The binder covers a long stretch of the penicillinase repressor from Pseudoflavonifractor. One part of this surface is polar and rich in charged side chains, while the other is a run of helices displaying leucines and aromatic rings. The binder has three helices, with the first two lying over the polar part and the second and third over the greasy part. All structures and binding outcomes here come from computation, not from measurement.

Target sequence: MNLKRLPDTELEMMRTLWEHGGAASRAELEALLEHKNWTSTTVNTYLARLYEKGFVACRKHGKTNYYTPLVSREAYRQFESRSILDKLYGGSLNCFVASFAGGGAVDGDDLEKLRSLLDSLKEKGGPHD

Starting binder sequence: SEEDMSEADKQTLAQMKKGGEKTEEEEIQEEIEKDSSELRILQGHYKILTKELKDMKKNGKGSPKLIKFLEMFIKPVKKRINYLERKKAQQ

Co-folded model of the target and the binder:
Amino acid sequence: MNLKRLPDTELEMMRTLWEHGGAASRAELEALLEHKNWTSTTVNTYLARLYEKGFVACRKHGKTNYYTPLVSREAYRQFESRSILDKLYGGSLNCFVASFAGGGAVDGDDLEKLRSLLDSLKEKGGPHD
Amino acid sequence: SEEDMSEADKQTLAQMKKGGEKTEEEEIQEEIEKDSSELRILQGHYKILTKELKDMKKNGKGSPKLIKFLEMFIKPVKKRINYLERKKAQQ
């Protein structure tokens, strides 16, 4: 998976798509994002960036382009949390944790507690959700 | 066909082919936003970790080895939070 972390503006577009729950036209996205006071040019720019990054697909139906998310909200949340955690621990959280387990007999109860805790960190990635 | 599309949709399609350009100001703002998002995520991680460590110590539910590991594990999270807070204050 070749994801990139999104700036807030592009993430707001993705949230709008995720909440829409299906294919959305640019005009529908503009209406849903009216509170942001974005111009049509701005909406087009963010859609183009998300398309290039592989976050949205674009399909023509009749005279209109429709956009769908290619990356789910959950997948993005997990990616973002893992990316930040991996960076803190020498590029791999899993390798760092394995050093704890590899130091001899380790209580299975402790390992399960650690695994559960790490899963909580990955699931609760950020306040953006 | 492209001739049947609205002008706005044609414009979006052209931008998709070009890959979208960013200004220097947009790049700087995006870095600030990425740091702010990272800070919020790490603060959430820190709360989860410190709460669990506190509960383990209070309730005797974690072995000394696990408690020591978690104390070591939390330090990089706190260090990065402190760095990002200082960086934000300098902006």

Each round makes substitutions in the binder and compares the result with the working design, the best one up to that point.

## Round 1: positions 42 and 45

What happens when L42E and H45F alter the second helix? The predicted effect is strongly negative, and the pair is dropped. In the working design, Leu42 rests on the target's Ile84, while His45 hydrogen-bonds to target Ser81 and the Leu121 backbone and lies against Leu85 and Leu121. The variant has no reliable placement on the target. A carboxylate pressed against isoleucine could be costly, but this round cannot separate the two substitutions.

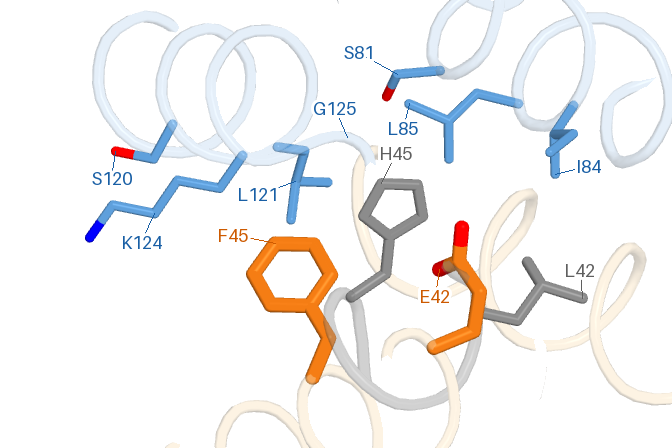
L42E and H45F overlaid on the earlier pose near target Ser81, Ile84, Leu85 and Leu121, with old side chains gray, new ones orange and target residues blue. In every panel, a dashed line is a polar contact in that particular model; the text follows the consensus of the predictions, so the two can differ.

## Round 2: positions 22 and 82

Do K22M, in the first loop, and N82D, in the third helix, make a difference? Predicted binding is essentially unchanged, so neither is kept. Methionine leans on the target's Arg49 as lysine does, suggesting that this contact needs no charge. Position 82 makes no lasting contact in either form.

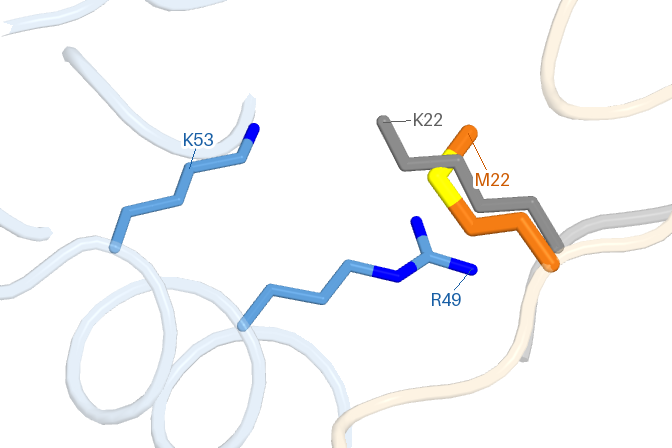
K22M beside target Arg49 and Lys53.

## Round 3: positions 4 and 61

How does the binder take two loop substitutions, D4W and K61E? They are predicted to be tolerated, without a gain worth keeping. Asp4 has no regular partner, and the much larger tryptophan only grazes target Cys58 and Arg59. Lys61 forms a backbone hydrogen bond with target Lys113, whereas glutamate hardly reaches that residue.

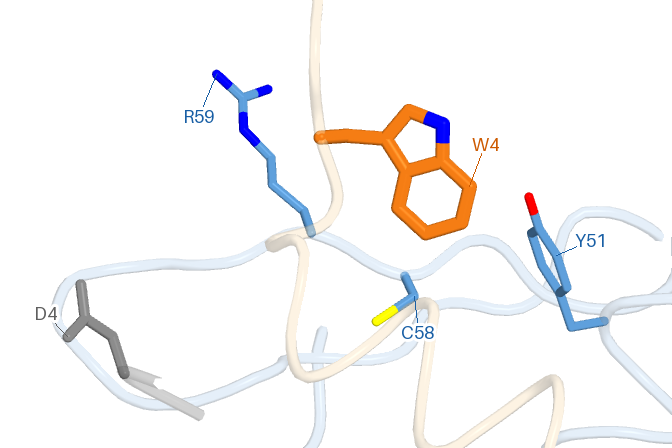
D4W near target Tyr51, Cys58 and Arg59, with the old binder overlaid on the new pose.

## Round 4: positions 8 and 70

What comes of A8V in the first helix with L70R in the third? The variant is inferior by the score and is set aside. Neither alanine nor valine at position 8 engages the target. Arginine takes over Leu70's contact with target Leu117, but the binder's Glu52 loses its own contact there. A charge beside this nonpolar side chain is a plausible cause, though it is not tested alone.

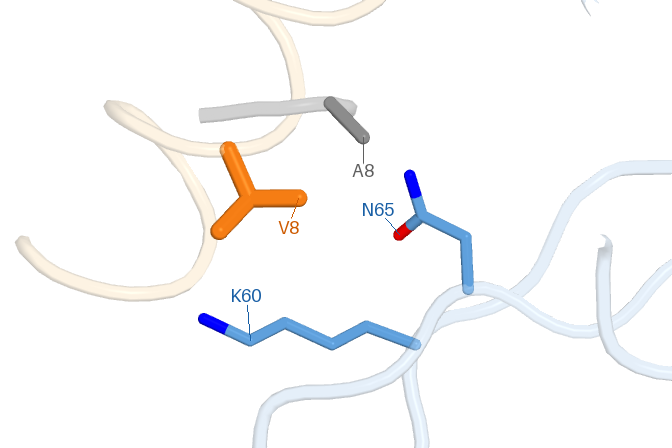
A8V near target Lys60 and Asn65, with the old binder overlaid on the new pose.

## Round 5: positions 22 and 48

Does the pairing of K22H and I48V shift the prediction? The score hardly moves, and the working design stays. Histidine preserves the contact with target Arg49. Ile48, in the second helix, spans target Leu121 and Lys124, and the shorter valine holds only Leu121, so the extra reach appears dispensable.

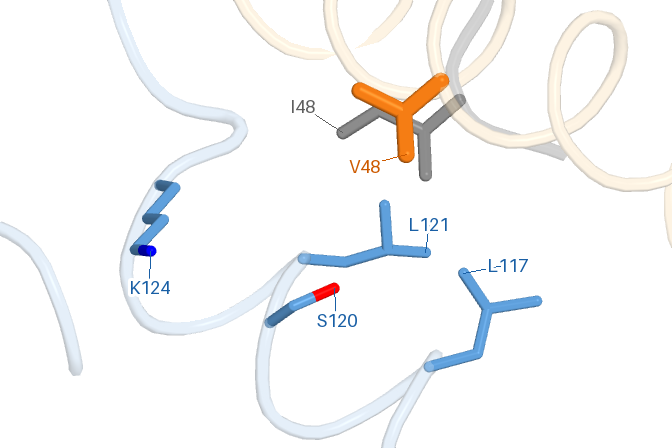
I48V among target Leu117, Ser120, Leu121 and Lys124.

## Round 6: positions 45 and 70

What follows from H45D together with L70I? Predicted binding is far weaker, and both are rejected. No dependable pose emerges, so there are no new contacts to inspect. Aspartate would replace a ring with a short, charged group between target Leu85 and Leu121, where shedding its water is probably expensive. Isoleucine's different branching may also disturb the fit against target Leu117.

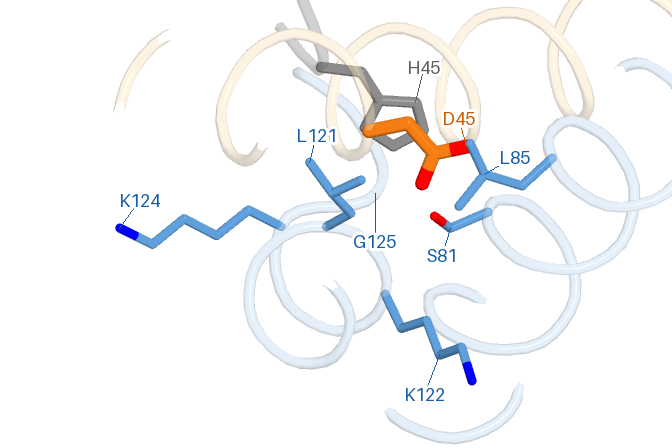
H45D overlaid on the earlier pose near target Ser81, Leu85 and Leu121.

## Round 7: positions 8 and 34

How do A8Q and K34D, one in each of the first two helices, fare? The predicted effect is neutral, and they are not retained. Glutamine reaches target Arg26, which alanine does not. Lys34's backbone hydrogen bond with target Arg5 gives way to packing and a salt bridge from aspartate. Exposed charge pairs compete with water, which may explain the lack of benefit.

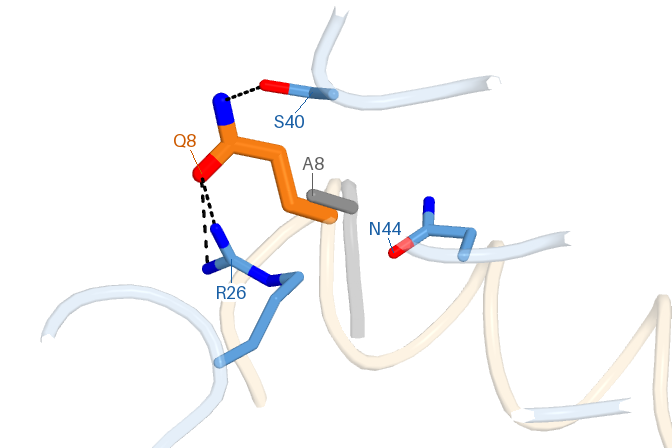
A8Q near target Arg26, Ser40 and Asn44.

## Round 8: positions 4 and 40

What do D4E and R40H change? Predicted binding stays level, leaving the working design in place. Glu4 picks up a backbone hydrogen bond with target Lys60, where aspartate has no stable contact. In the second helix, histidine sits against target Pro127 just as arginine does, so this contact seems undemanding.

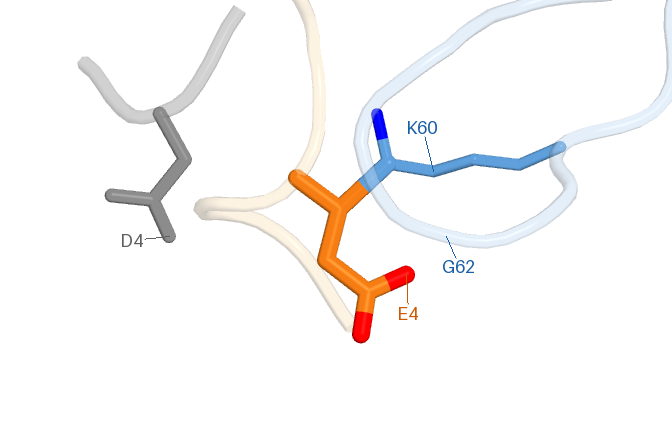
D4E near target Lys60 and Gly62, with the old binder overlaid on the new pose.

## Round 9: positions 12 and 80

Does it matter if T12S shortens a side chain and R80E reverses a charge? The pair is predicted to be tolerated but is not adopted. Serine keeps only a trace of threonine's contact with target Asn44. On the third helix, glutamate lies against target Leu88 as arginine does, presumably using its carbon stem. The binder's Glu38 also gains a salt bridge with target Lys87, while its Glu30 leaves target Pro7.

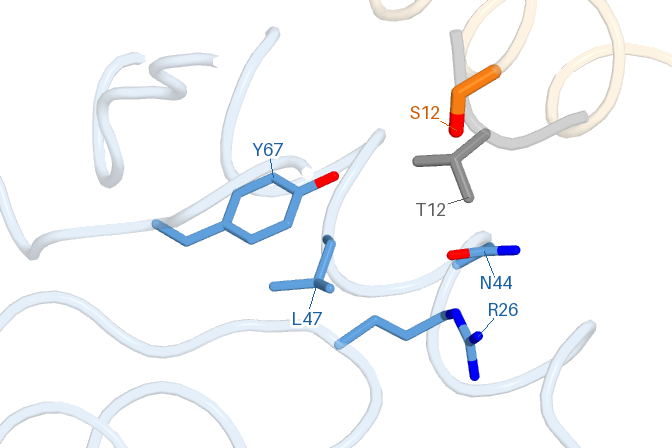
T12S near target Arg26, Asn44, Leu47 and Tyr67.

## Round 10: positions 11 and 12

What about Q11E and T12N, neighbours in the first helix? By the score they are no different from the working design, which stands. Position 11 stays out of steady contact. Asparagine keeps threonine's packing on target Asn44 and adds a hydrogen bond to its backbone, showing that a new hydrogen bond need not improve the prediction.

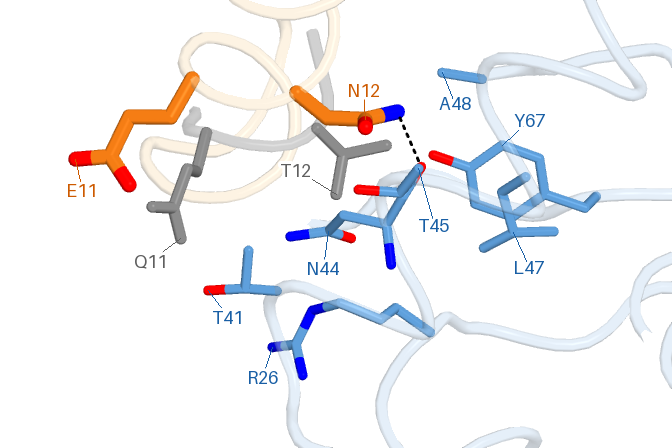
Q11E and T12N near target Thr41, Asn44, Thr45 and Ala48.

## Round 11: positions 1 and 69

How does the design respond to S1T at its start and F69S in the third helix? The combination is predicted to be severely damaging and is discarded. Ser1 only brushes target Lys60, whereas Phe69 nestles among target Phe96, Val97, Phe100 and Leu114. The variant cannot be placed with confidence. Exchanging that ring for a small polar group is the likelier cause, since it would leave a greasy surface uncovered.

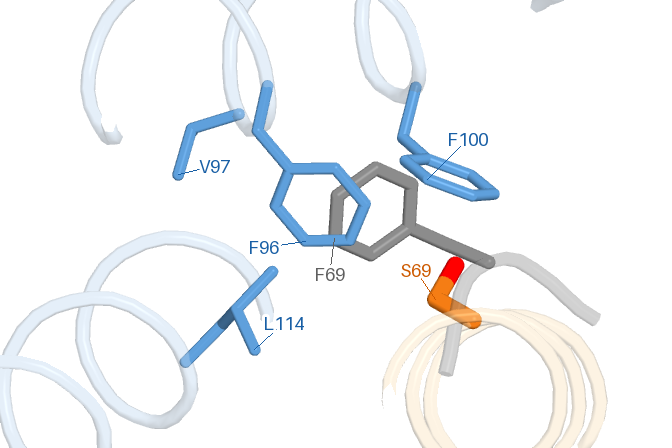
F69S with target Phe96, Val97, Phe100 and Leu114.

## Round 12: positions 45 and 77

What happens when H45F is paired with V77I in the third helix? Predicted binding is stronger, and both enter the working design. Phenylalanine gives up histidine's hydrogen bonds but packs against target Ser81, Leu85, Leu121 and Gly125. Isoleucine, like valine, only skims target Leu88 and Tyr89.

A nonpolar ring plausibly suits the leucines better, although V77I may contribute. Since H45F also appears in round 1, suspicion for that loss now falls mainly on L42E.

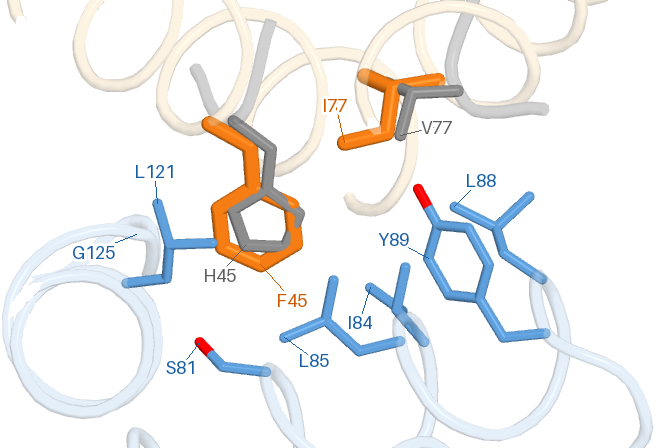
H45F and V77I near target Ser81, Leu85, Leu88, Tyr89 and Leu121.

## Round 13: positions 42 and 73

Where do L42Y and F73M take the design? The predicted effect is negative, so neither is carried forward. Tyrosine keeps Leu42's contact with target Ile84 and adds Leu88. Methionine retains Phe73's contacts with target Tyr89 and Phe96 but loses Leu93 and Leu118. A flexible chain may fill this site less fully than a ring, though tyrosine's bulk could also be responsible.

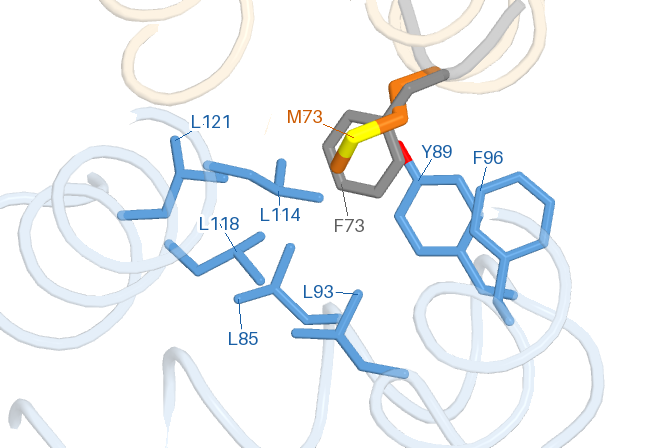
F73M among target Tyr89, Leu93, Phe96 and Leu118.

## Round 14: positions 20 and 26

Is the prediction sensitive to G20A in the first loop and E26D in the second helix? It comes out about even, and the working design is unchanged. Glycine and alanine both make only glancing contact with target Arg49. The shorter aspartate loses Glu26's salt bridge with that arginine, so the bridge appears to contribute little.

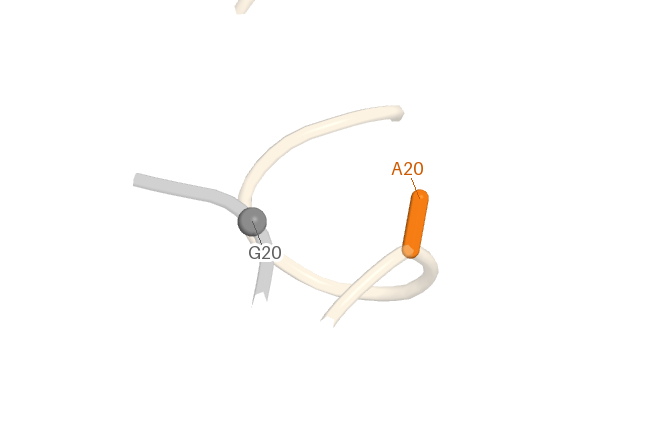
G20A with the old binder overlaid on the new pose and no target residue close enough to draw.

## Round 15: positions 22 and 34

What results when K22L and K34L turn two lysines into leucines? The variant is superior by the score and becomes the working design. Lys22 lies on target Arg49 and near the like charge of Lys53, while leucine scarcely touches Arg49. Leu34 keeps lysine's backbone hydrogen bond and packing with target Arg5, and extends across Leu6 and Pro7. The binder's Ser37 also switches its hydrogen bond from target Glu80 to Arg5.

Earlier variants that remove either charge are neutral, so broader nonpolar packing at position 34 is an appealing explanation. Neither substitution is isolated, however.

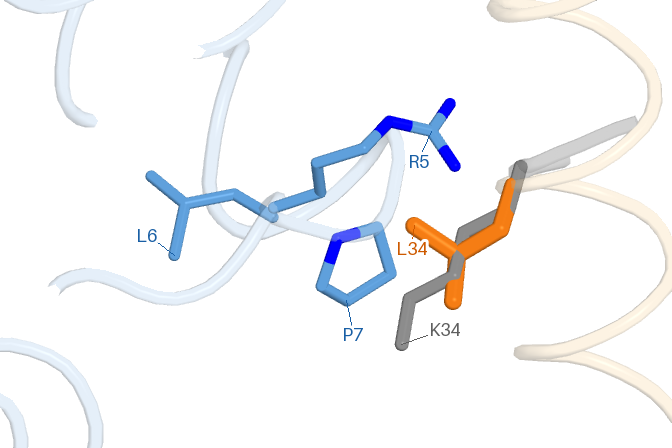
K34L against target Arg5, Leu6 and Pro7.

## Round 16: positions 7 and 20

How does G20A do alongside E7P in the first helix? The two are predicted to be tolerated, with no advantage, and are left out. Neither glutamate nor proline at position 7 holds a target contact. Alanine now meets target Arg49, which glycine does not, while the binder's Leu34 slips off target Pro7. These small shifts may offset each other.

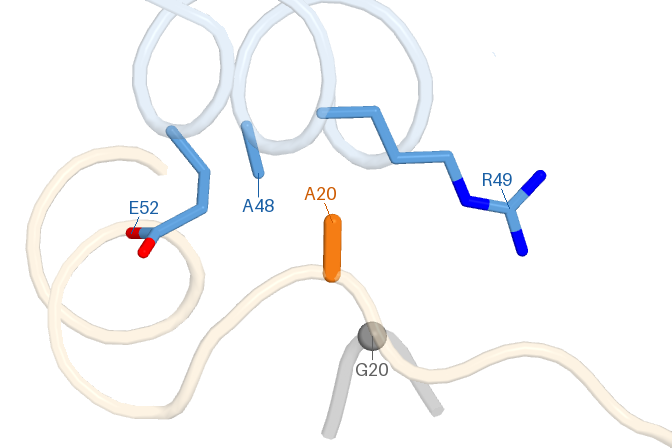
G20A near target Ala48, Arg49 and Glu52.

## Round 17: positions 17 and 66

What is the effect of K17Y in the first helix with L66K in the third? Predicted binding is weaker, and the pair is not kept. Tyrosine loses Lys17's faint contact with target Glu52. Leu66 lies against target Asp110 and Lys113, whereas lysine forms a salt bridge with Asp110 and leaves Lys113. The binder's Lys61 and Ser63 also lose their hydrogen bonds to those two residues, so the new bridge may come at the expense of the neighbouring loop.

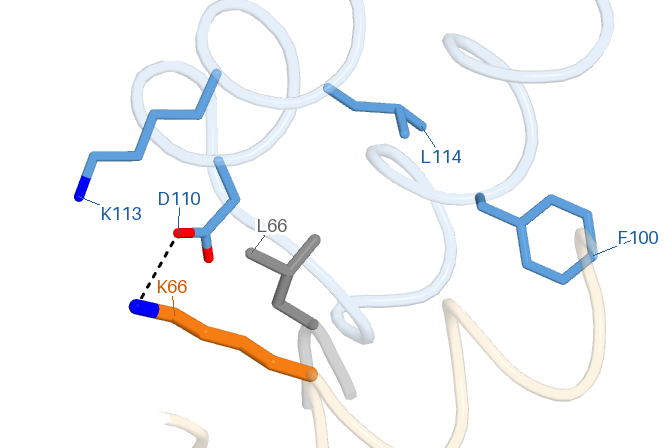
L66K near target Phe100, Asp110, Lys113 and Leu114.

## Round 18: positions 13 and 19

What do L13H and G19E do to the first helix? Their predicted effect is negligible, and the working design remains. Histidine trades Leu13's packing on target Cys58 for slight contact with Tyr51 and Glu52. Glutamate grazes target Asn44, Thr45 and Ala48, where glycine has no steady partner. This helix again seems permissive.

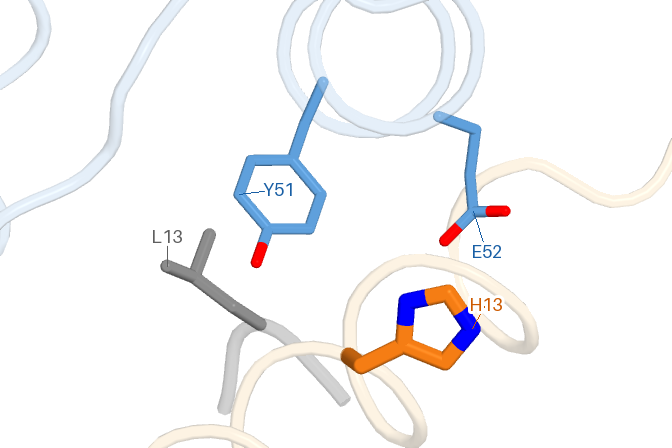
L13H near target Tyr51 and Glu52, with the old binder overlaid on the new pose.

## What the predictions favor

The best design comes from round 15 and carries K22L, K34L, H45F and V77I. It is far superior to the start by the score, and its interface is predicted with confidence.

Final binder sequence: SEEDMSEADKQTLAQMKKGGELTEEEEIQEEIELDSSELRILQGFYKILTKELKDMKKNGKGSPKLIKFLEMFIKPIKKRINYLERKKAQQ

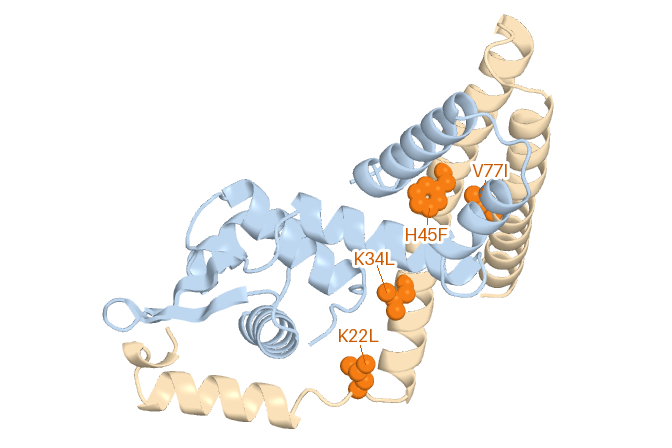
The whole final complex, with the target pale blue, the binder pale orange and side chains that differ from the start as orange spheres.

Although every substitution is tested in a pair, the predictions consistently favor nonpolar coverage of the target's greasy helices. They favor phenylalanine at binder position 45 against target Leu85 and Leu121, at 69 against Phe96, Phe100 and Leu114, and at 73 against Tyr89, Leu93, Phe96 and Leu118. Around these rings, they favor keeping leucine at binder positions 42, 66 and 70. Leucine at 34, across target Arg5, Leu6 and Pro7, also appears helpful, while the roles of binder Leu22 and Ile77 remain unclear.

The first helix and the loop positions tested accept varied side chains, and extra hydrogen bonds or salt bridges there or on the target's polar surface bring no clear predicted gain by themselves. The predictions argue against placing a charge at binder positions 42, 45, 66 or 70, and against giving up the rings at 69 and 73.